# Designing a minibinder against an HTH asnC-type domain-containing protein

The target was an HTH asnC-type domain-containing protein from Pseudomonadota.

Target sequence: MDNYDIKILQAIQQNGRISNKELAQKVNLSPAPCWRRMHALEQKGYINSYTALLNHEKVGLTIIAFAHVSLDDHHANTVKSFDNAIAKWSEVQECHATSGNSDYLLKIVTVNMQTYNQFMYEKLLKLTAIRSVNTSFSMMQKKISTELPLTHLQL

Starting binder: MPILRLEQVPPKLSEETIEKVKKGDLSDFPLLESSKKSSNFRLLSASAVKLPSGEYRITAVFIPKER

Predicted structure:
Amino acid sequence: MDNYDIKILQAIQQNGRISNKELAQKVNLSPAPCWRRMHALEQKGYINSYTALLNHEKVGLTIIAFAHVSLDDHHANTVKSFDNAIAKWSEVQECHATSGNSDYLLKIVTVNMQTYNQFMYEKLLKLTAIRSVNTSFSMMQKKISTELPLTHLQL
Amino acid sequence: MPILRLEQVPPKLSEETIEKVKKGDLSDFPLLESSKKSSNFRLLSASAVKLPSGEYRITAVFIPKER
């Protein structure tokens, strides 16, 4: 990976719909080598996917919650069962195995508090290994970024 | 029986609101009140703990009701 590749990654993170012509101009390459480098980065797995970020409020998802989950035990079967269940639930946008006072941090999105309560009652708290869930609500999203800092890669 | 804790740190509270929370009255906190009014959960406790910042952490603790 060289500085041309890093600049391609930086540009793609800011505009995933950038044309090859515009990208090539931005990184000081002709279109053909720019296209080959971008496709090589995709083939090597530097670019996971291209997706749109939706406005959650406009689509009616009014609750964003961060749930710290503690399990009763950490037996491998318990952890596997939890992981498998979480993977199926679209309400769970993120799941992190964390260090500290709890075992997981979940980002949960729901339409409103009624649907949040239903998700907790019917899904998450139904898991047999759940000892406790401590939830805080996002009252205001002050910054959301998908742009990774890449300056450490520059030569 | 799993425990569900809901927490908020609102920017400014009156002493009246703090005392209401200590008595289990969550009417000033619609997110927490929604769970209190839910048919699926029972409120076990509510607290207001003063943080070093001078703000209060409001905590409501619930357990799921049996079906």
């Amino acid at each position: 990976m060289d500085n041309y590749d890093i600049k391609i990654l930086q540009a793609i993170q800011q505009n995933g719909r950038i044309s090859n012509k515009e990208l090539a101009q931005k990184v000081n390459l002709s279109p053909a080598p720019c296209w080959r480098r971008m496709h090589a980065l995709e083939q090597k797995g530097y670019i996971n996917s291209y997706t749109a970020l939706l406005n959650h409020e406009k689509v009616g998802l009014t609750i964003i919650a961060f749930a710290h989950v503690s399990l009763d035990d950490h037996h491998a079967n318990t952890v596997k069962s939890f992981d498998n269940a979480i993977a199926k639930w679209s309400e769970v946008q993120e799941c992190h195995a964390t260090s500290g006072n709890s075992d997981y941090l979940l980002k949960i999105v729901t339409v409103n508090m009624q649907t949040y309560n239903q998700f907790m009652y019917e899904k998450l708290l139904k898991l047999t290994a759940i000892r406790s869930v401590n939830t805080s609500f996002s009252m205001m999203q002050k910054k959301i970024s998908t742009e990774l800092p890449l300056t450490h890669l520059q030569l | 029986m799993p425990i569900l804790r809901l927490e908020q740190v609102p920017p400014k509270l009156s002493e009246e609101t703090i005392e209401k929370v200590k008595k289990g009255d969550l009417s000033d906190f619609p997110l927490l009140e929604s769970s209190k009014k839910s048919s699926n959960f029972r409120l076990l406790s509510a607290s207001a703990v003063k943080l070093p910042s001078g703000e209060y952490r409001i905590t409501a603790v619930f357990i799921p009701k049996e079906r």

All structures and binding changes described here were predicted by computation, and none was confirmed by measurement.

## The first strand and nearby positions

The first mutant placed alanine in place of Leu4 and threonine in place of Arg5 in the binder. It ranked far below the starting baseline, and no reliable complex could be modelled. Leu4 had rested against the target's Val133, while Arg5 touched Asn134 and formed backbone hydrogen bonds with Val133 and Thr135. Shorter side chains may have left this strand pairing poorly supported.

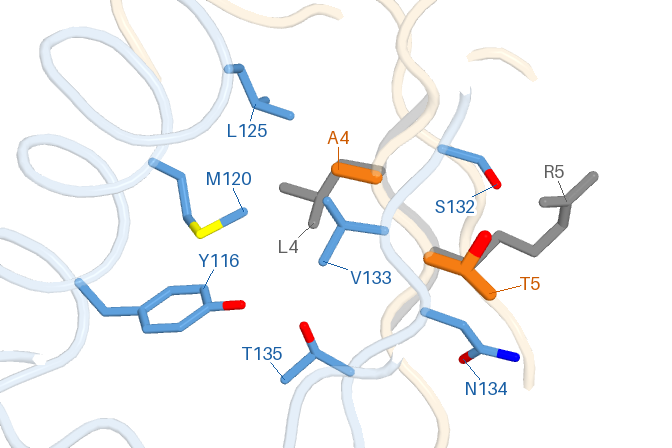
Alanine at 4 and threonine at 5, overlaid on the baseline pose near target Val133, Asn134 and Thr135, with old side chains gray, new ones orange and target residues blue. In every panel, a dashed line is a polar contact in that particular model; a bond that most other predictions lack is treated as absent in the text.

With tyrosine in place of Ile3 and valine in place of Phe41, computed binding fell sharply and the pose became uncertain. Ile3 had paired through its backbone with the target's Arg131 and Val133. Phe41, on the binder's second strand, had lain against Asn117, Met120, Tyr121 and Leu125, a largely hydrophobic patch of target helix that valine was probably too small to cover.

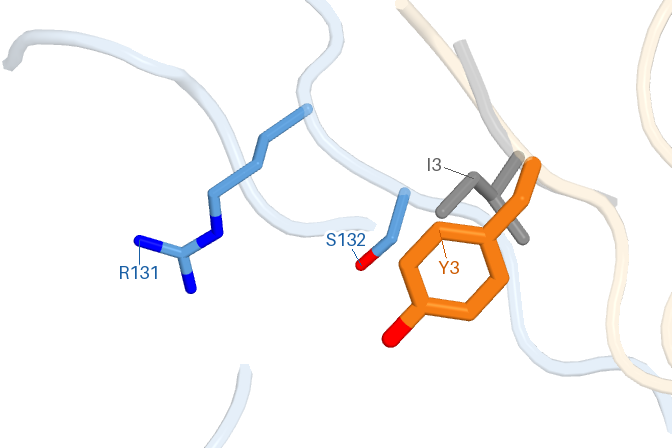
Tyrosine in place of Ile3, beside target Arg131 and Ser132.

Histidine in place of Gln8, with tryptophan in place of Glu66, was expected to reduce affinity greatly. Gln8 had only grazed the target's Met139, and the loop residue Glu66 its Tyr121. Such faint contacts did not explain why the mutant had no credible pose.

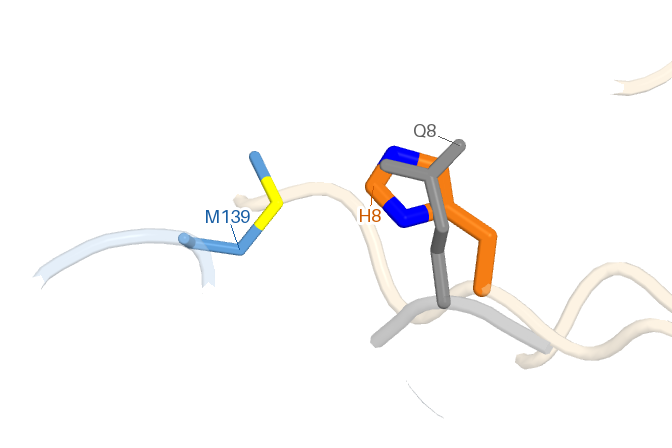
Histidine in place of Gln8, beside target Met139.

A mutant with isoleucine in place of Leu6 and arginine in place of Ser38 ranked far lower, without a dependable pose. Leu6 had packed against the target's Thr135 and Phe137, whereas Ser38, in a loop, hardly reached Asn117. Isoleucine branches closer to the backbone than leucine and may have fitted badly, though the bulky arginine could also have been responsible.

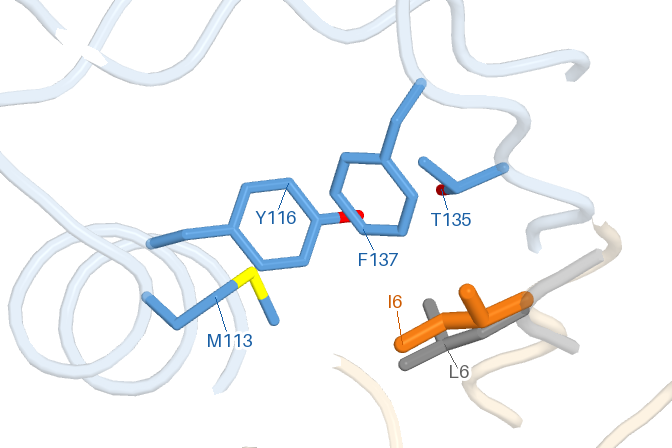
Isoleucine in place of Leu6, overlaid on the baseline pose near target Thr135 and Phe137.

Leucine in place of Ile3 and phenylalanine in place of Glu7 gave a much weaker predicted binder that could not be placed reliably. Both original residues had made backbone hydrogen bonds to the target, Ile3 with Arg131 and Val133, and Glu7 with Thr135. The new residues could in principle make the same bonds, so any harm was probably indirect. All the mutants so far were set aside.

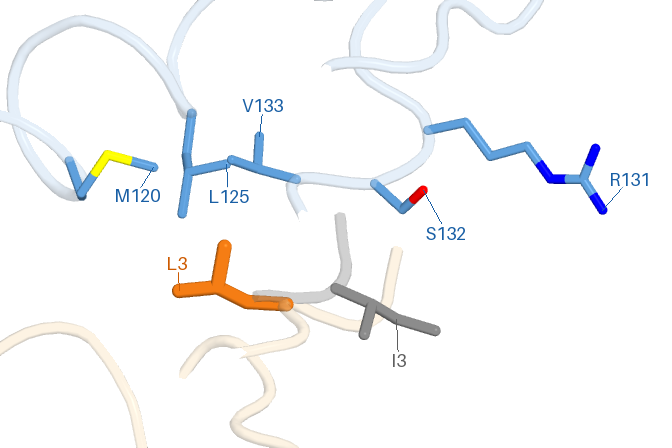
Leucine in place of Ile3, overlaid on the baseline pose near target Arg131 and Val133.

## The second helix

With lysine in place of Leu31 and glutamate in place of Ser34, computed binding went up, and this mutant became the baseline. Leu31 had touched the target's Met113, Phe137 and Met139; lysine kept Met113 and Phe137 but exchanged Met139 for Ile63. Glu34 retained serine's contact with Met113 and also reached Gln114. Long charged side chains can pack through their hydrocarbon stems while their tips stay in water, which may have suited this site. Neither mutation was tested alone.

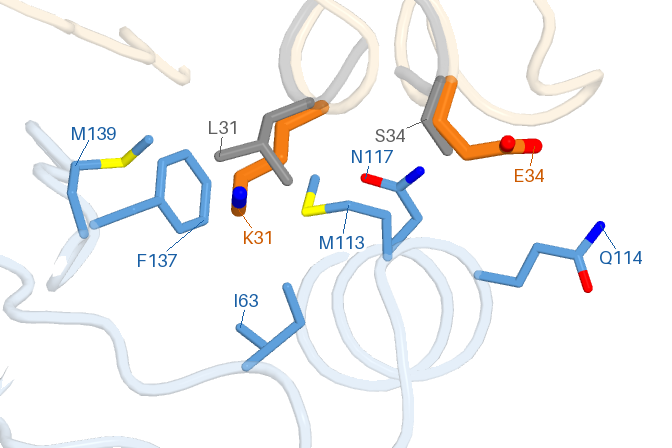
Lysine at 31 and glutamate at 34, with target Ile63, Met113, Gln114, Phe137 and Met139.

## Around the target's Asn117 and Tyr121

Glutamine in place of Met1, together with leucine in place of Phe41, ranked far below the new baseline and yielded no convincing complex. Met1 had merely brushed the target's Arg131, so suspicion fell on position 41. Leucine is hydrophobic but lacks the broad, flat ring that had lain against Met120, Tyr121 and Leu125.

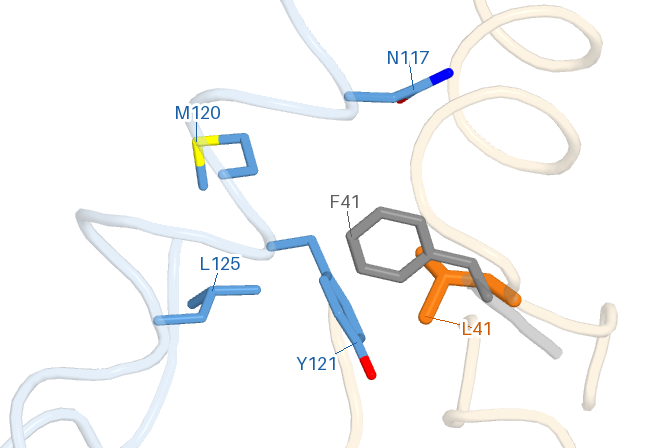
Leucine in place of Phe41, overlaid on the baseline pose near target Asn117, Met120, Tyr121 and Leu125.

Leucine in place of Phe41 was next combined with valine in place of Arg67. Predicted binding dropped steeply, leaving the pose unresolved. The binder's terminal Arg67 had packed against the target's Tyr121 and Lys126 and hydrogen-bonded to the Tyr121 backbone, although its charge lay close to the like charge of Lys126. Any relief of that repulsion did not rescue a design lacking Phe41.

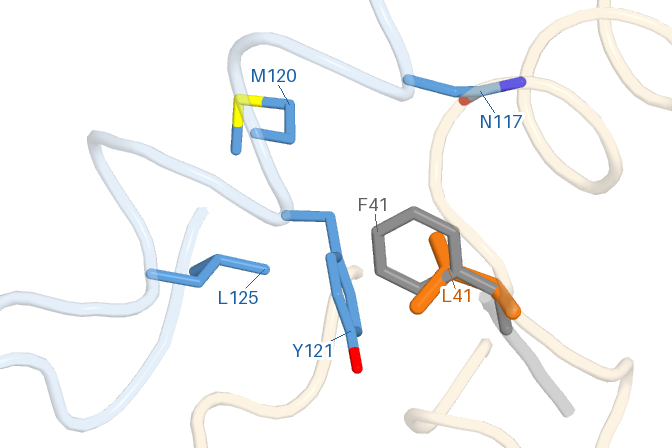
Leucine at 41, overlaid on the baseline pose beside target Met120, Tyr121 and Leu125.

Arginine in place of Ser35 and asparagine in place of Arg67 were expected to reduce affinity severely, and no trustworthy pose emerged. Ser35, on the second helix, had hydrogen-bonded to the target's Asn117. Arginine may have been too long for that spot, while asparagine may have been too short to keep Arg67's contacts.

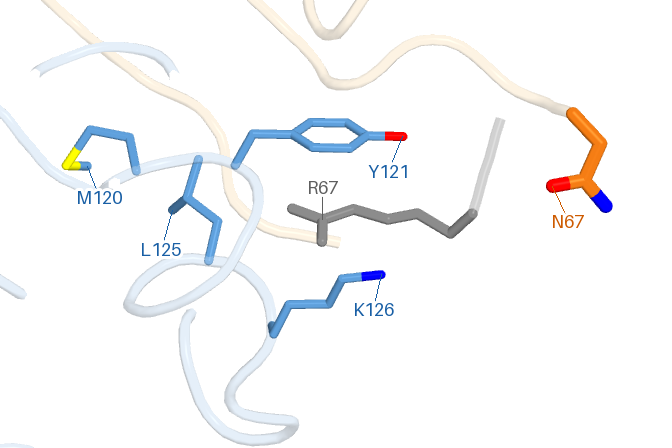
Asparagine in place of Arg67, overlaid on the baseline pose near target Tyr121 and Lys126.

The mutant with asparagine in place of Phe41 and tyrosine in place of Arg67 also ranked much lower, its placement uncertain. A small polar amide was probably a poor partner for the target's Met120 and Leu125, and an aromatic ring at the binder's terminus did not compensate.

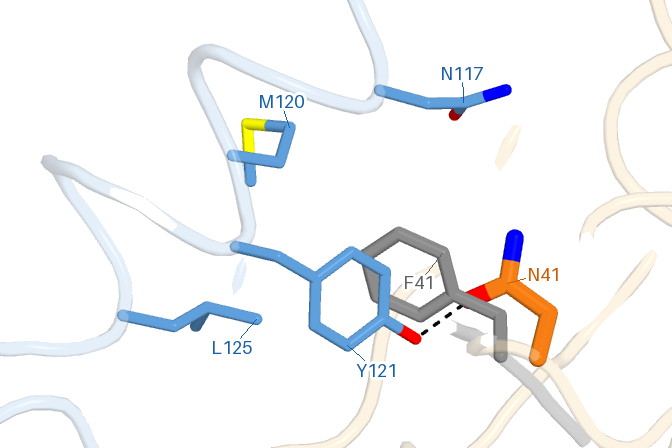
Asparagine in place of Phe41, with target Asn117, Met120, Tyr121 and Leu125.

Threonine in place of Ser35 and tyrosine in place of Asn40 were expected to enhance affinity, and both were carried into the baseline. Threonine preserved the hydrogen bond to the target's Asn117 and added packing there, plausibly through its extra methyl group. Asn40, in a loop, had touched only Tyr121, whereas tyrosine spread across Asn117, Gln118 and Tyr121. Wider coverage of this helix may have explained the gain, which came despite Glu34 losing contact with Gln114.

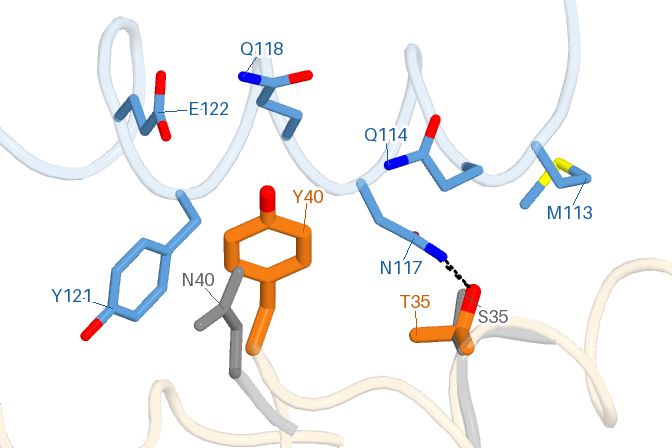
Threonine at 35 and tyrosine at 40, with target Asn117, Gln118 and Tyr121.

## The strand pairing and the surrounding loops

With asparagine in place of Glu7 and valine in place of Gln8, computed binding stayed about level, and the baseline was kept. Asn7 maintained the backbone pairing with the target's Thr135, added a hydrogen bond to that backbone, and replaced packing on Asn134 with a hydrogen bond. Val8 skimmed Phe137 instead of Met139, and the binder's Lys31 lost Ile63. New hydrogen bonds may bring little when they replace bonds to water.

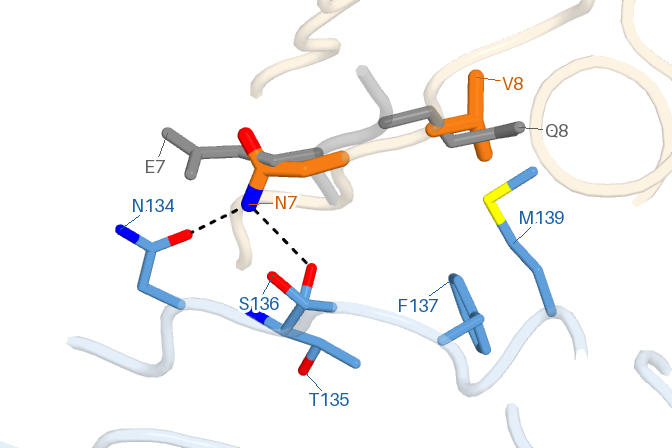
Asparagine at 7 and valine at 8, with target Asn134, Thr135, Phe137 and Met139.

Isoleucine in place of Tyr40 and leucine in place of Phe41 made a far weaker predicted binder, with no reliable pose. Both rings that had covered the target's surface from Asn117 to Leu125 were gone. Since the other mutants containing Leu41 had fared similarly, the effect of isoleucine could not be judged.

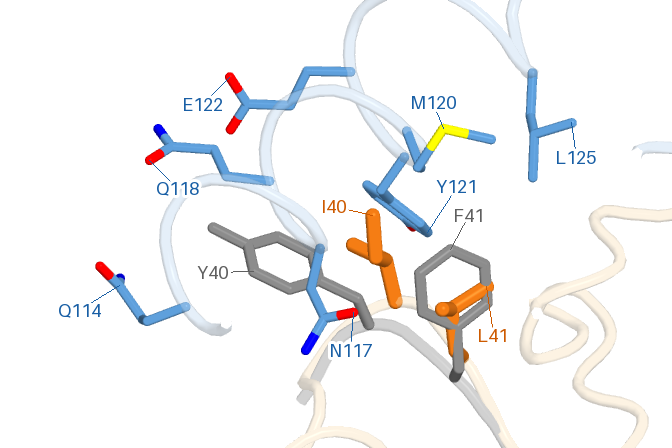
Isoleucine at 40 and leucine at 41, overlaid on the baseline pose near target Asn117, Gln118, Met120, Tyr121 and Leu125.

Valine in place of Gln8, with proline in place of Glu66, ranked about level with the baseline and was not adopted. Val8 again just grazed the target's Phe137. Position 66 went from a faint contact with Tyr121 to a hydrogen bond through its own backbone, and the binder's Arg67 no longer sat near the charge of Lys126. Neither apparent benefit showed in the ranking.

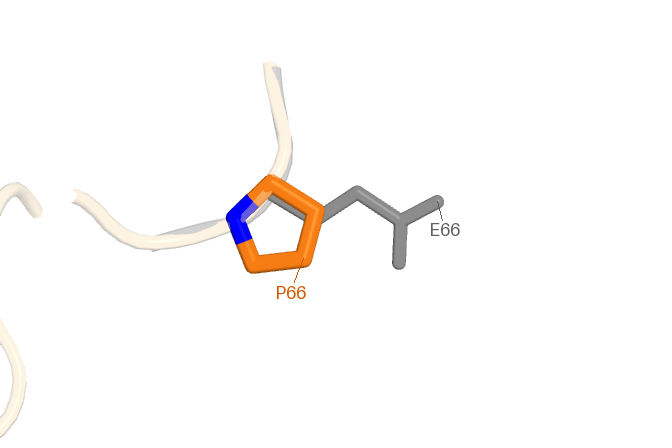
Proline in place of Glu66, with no target residue close enough to be drawn.

Pairing valine in place of Gln8 with glutamine in place of Arg67 left expected affinity essentially unchanged, so the baseline stood. Val8 remained marginal. Gln67 shed the repulsion with the target's Lys126, but also lost packing there and barely reached Tyr121, effects that may have cancelled. Arg67 thus appeared dispensable, suggesting that the earlier losses involving it owed more to the accompanying mutations.

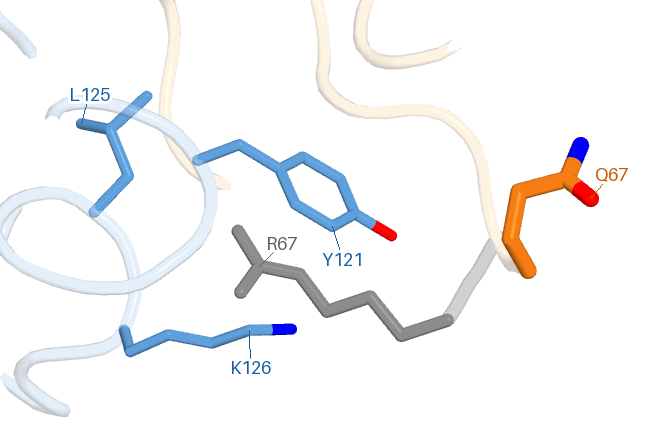
Glutamine in place of Arg67, with target Tyr121, Leu125 and Lys126.

Alanine in place of Pro2 and arginine in place of Lys31 produced no clear shift in computed binding and were not kept. Proline's packing on the target's Leu125 and Ile130 dwindled to light contact with these and Arg131. Arg31 held lysine's contacts with Ile63, Met113 and Phe137 and added Met139. A gain may have offset a loss, or both mutations may have mattered little.

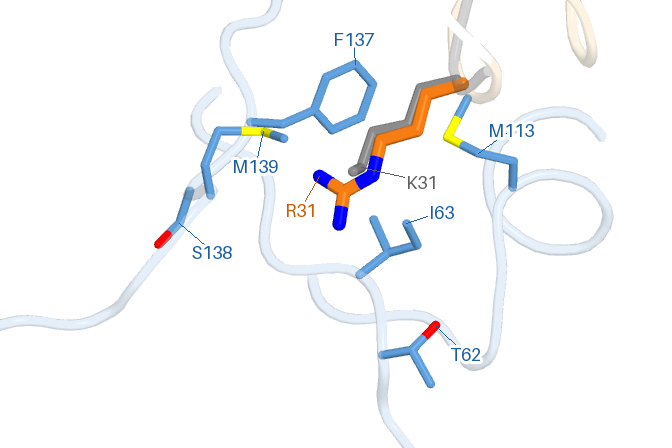
Arginine in place of Lys31, with target Ile63, Met113, Phe137 and Met139.

With arginine in place of Leu6 and histidine in place of Phe41, computed binding went far down and the pose became doubtful. In the baseline, Leu6 nestled against the target's Tyr116, Thr135 and Phe137, probably an unfavorable setting for a charge. Histidine kept a ring at 41, but a smaller, more polar one. Either mutation could have caused the loss.

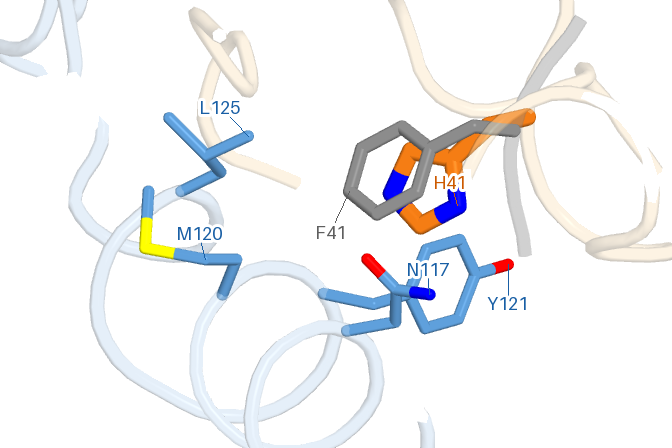
Histidine in place of Phe41, overlaid on the baseline pose near target Asn117, Met120, Tyr121 and Leu125.

## The whole interface

The best design carried Lys31, Glu34, Thr35 and Tyr40. It ranked far above the starting binder, and its interface was predicted with confidence.

Final binder: MPILRLEQVPPKLSEETIEKVKKGDLSDFPKLEETKKSSYFRLLSASAVKLPSGEYRITAVFIPKER

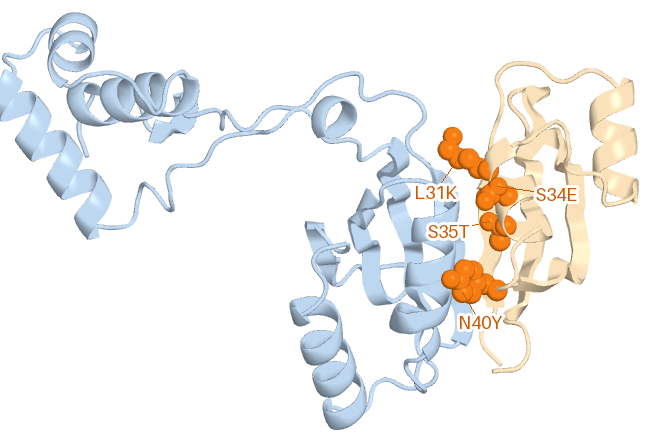
The final complex, with the target pale blue, the binder pale orange and side chains differing from the start as orange spheres.

The predictions favored a binder whose residues 3 to 7 paired with the target's strand from Arg131 to Thr135, with leucines at 4 and 6 packing on Val133 and Phe137, respectively. They also favored phenylalanine at 41 against the target's Met120, Tyr121 and Leu125. Every mutant lacking it ranked far lower, although each carried a second mutation.

Around this core, the favored binder residues were long side chains at 31 and 34 beside the target's Met113, a small hydroxyl-bearing threonine at 35 for Asn117, and tyrosine at 40 across Asn117, Gln118 and Tyr121. Binder positions 7, 8, 66 and 67 accepted some substitutions without predicted gain. With the caution that all mutations came in pairs, the predictions argued against smaller or polar residues at 41, replacing residues 3 to 6, arginine at 35, and new aromatic rings at 7, 8 or 66.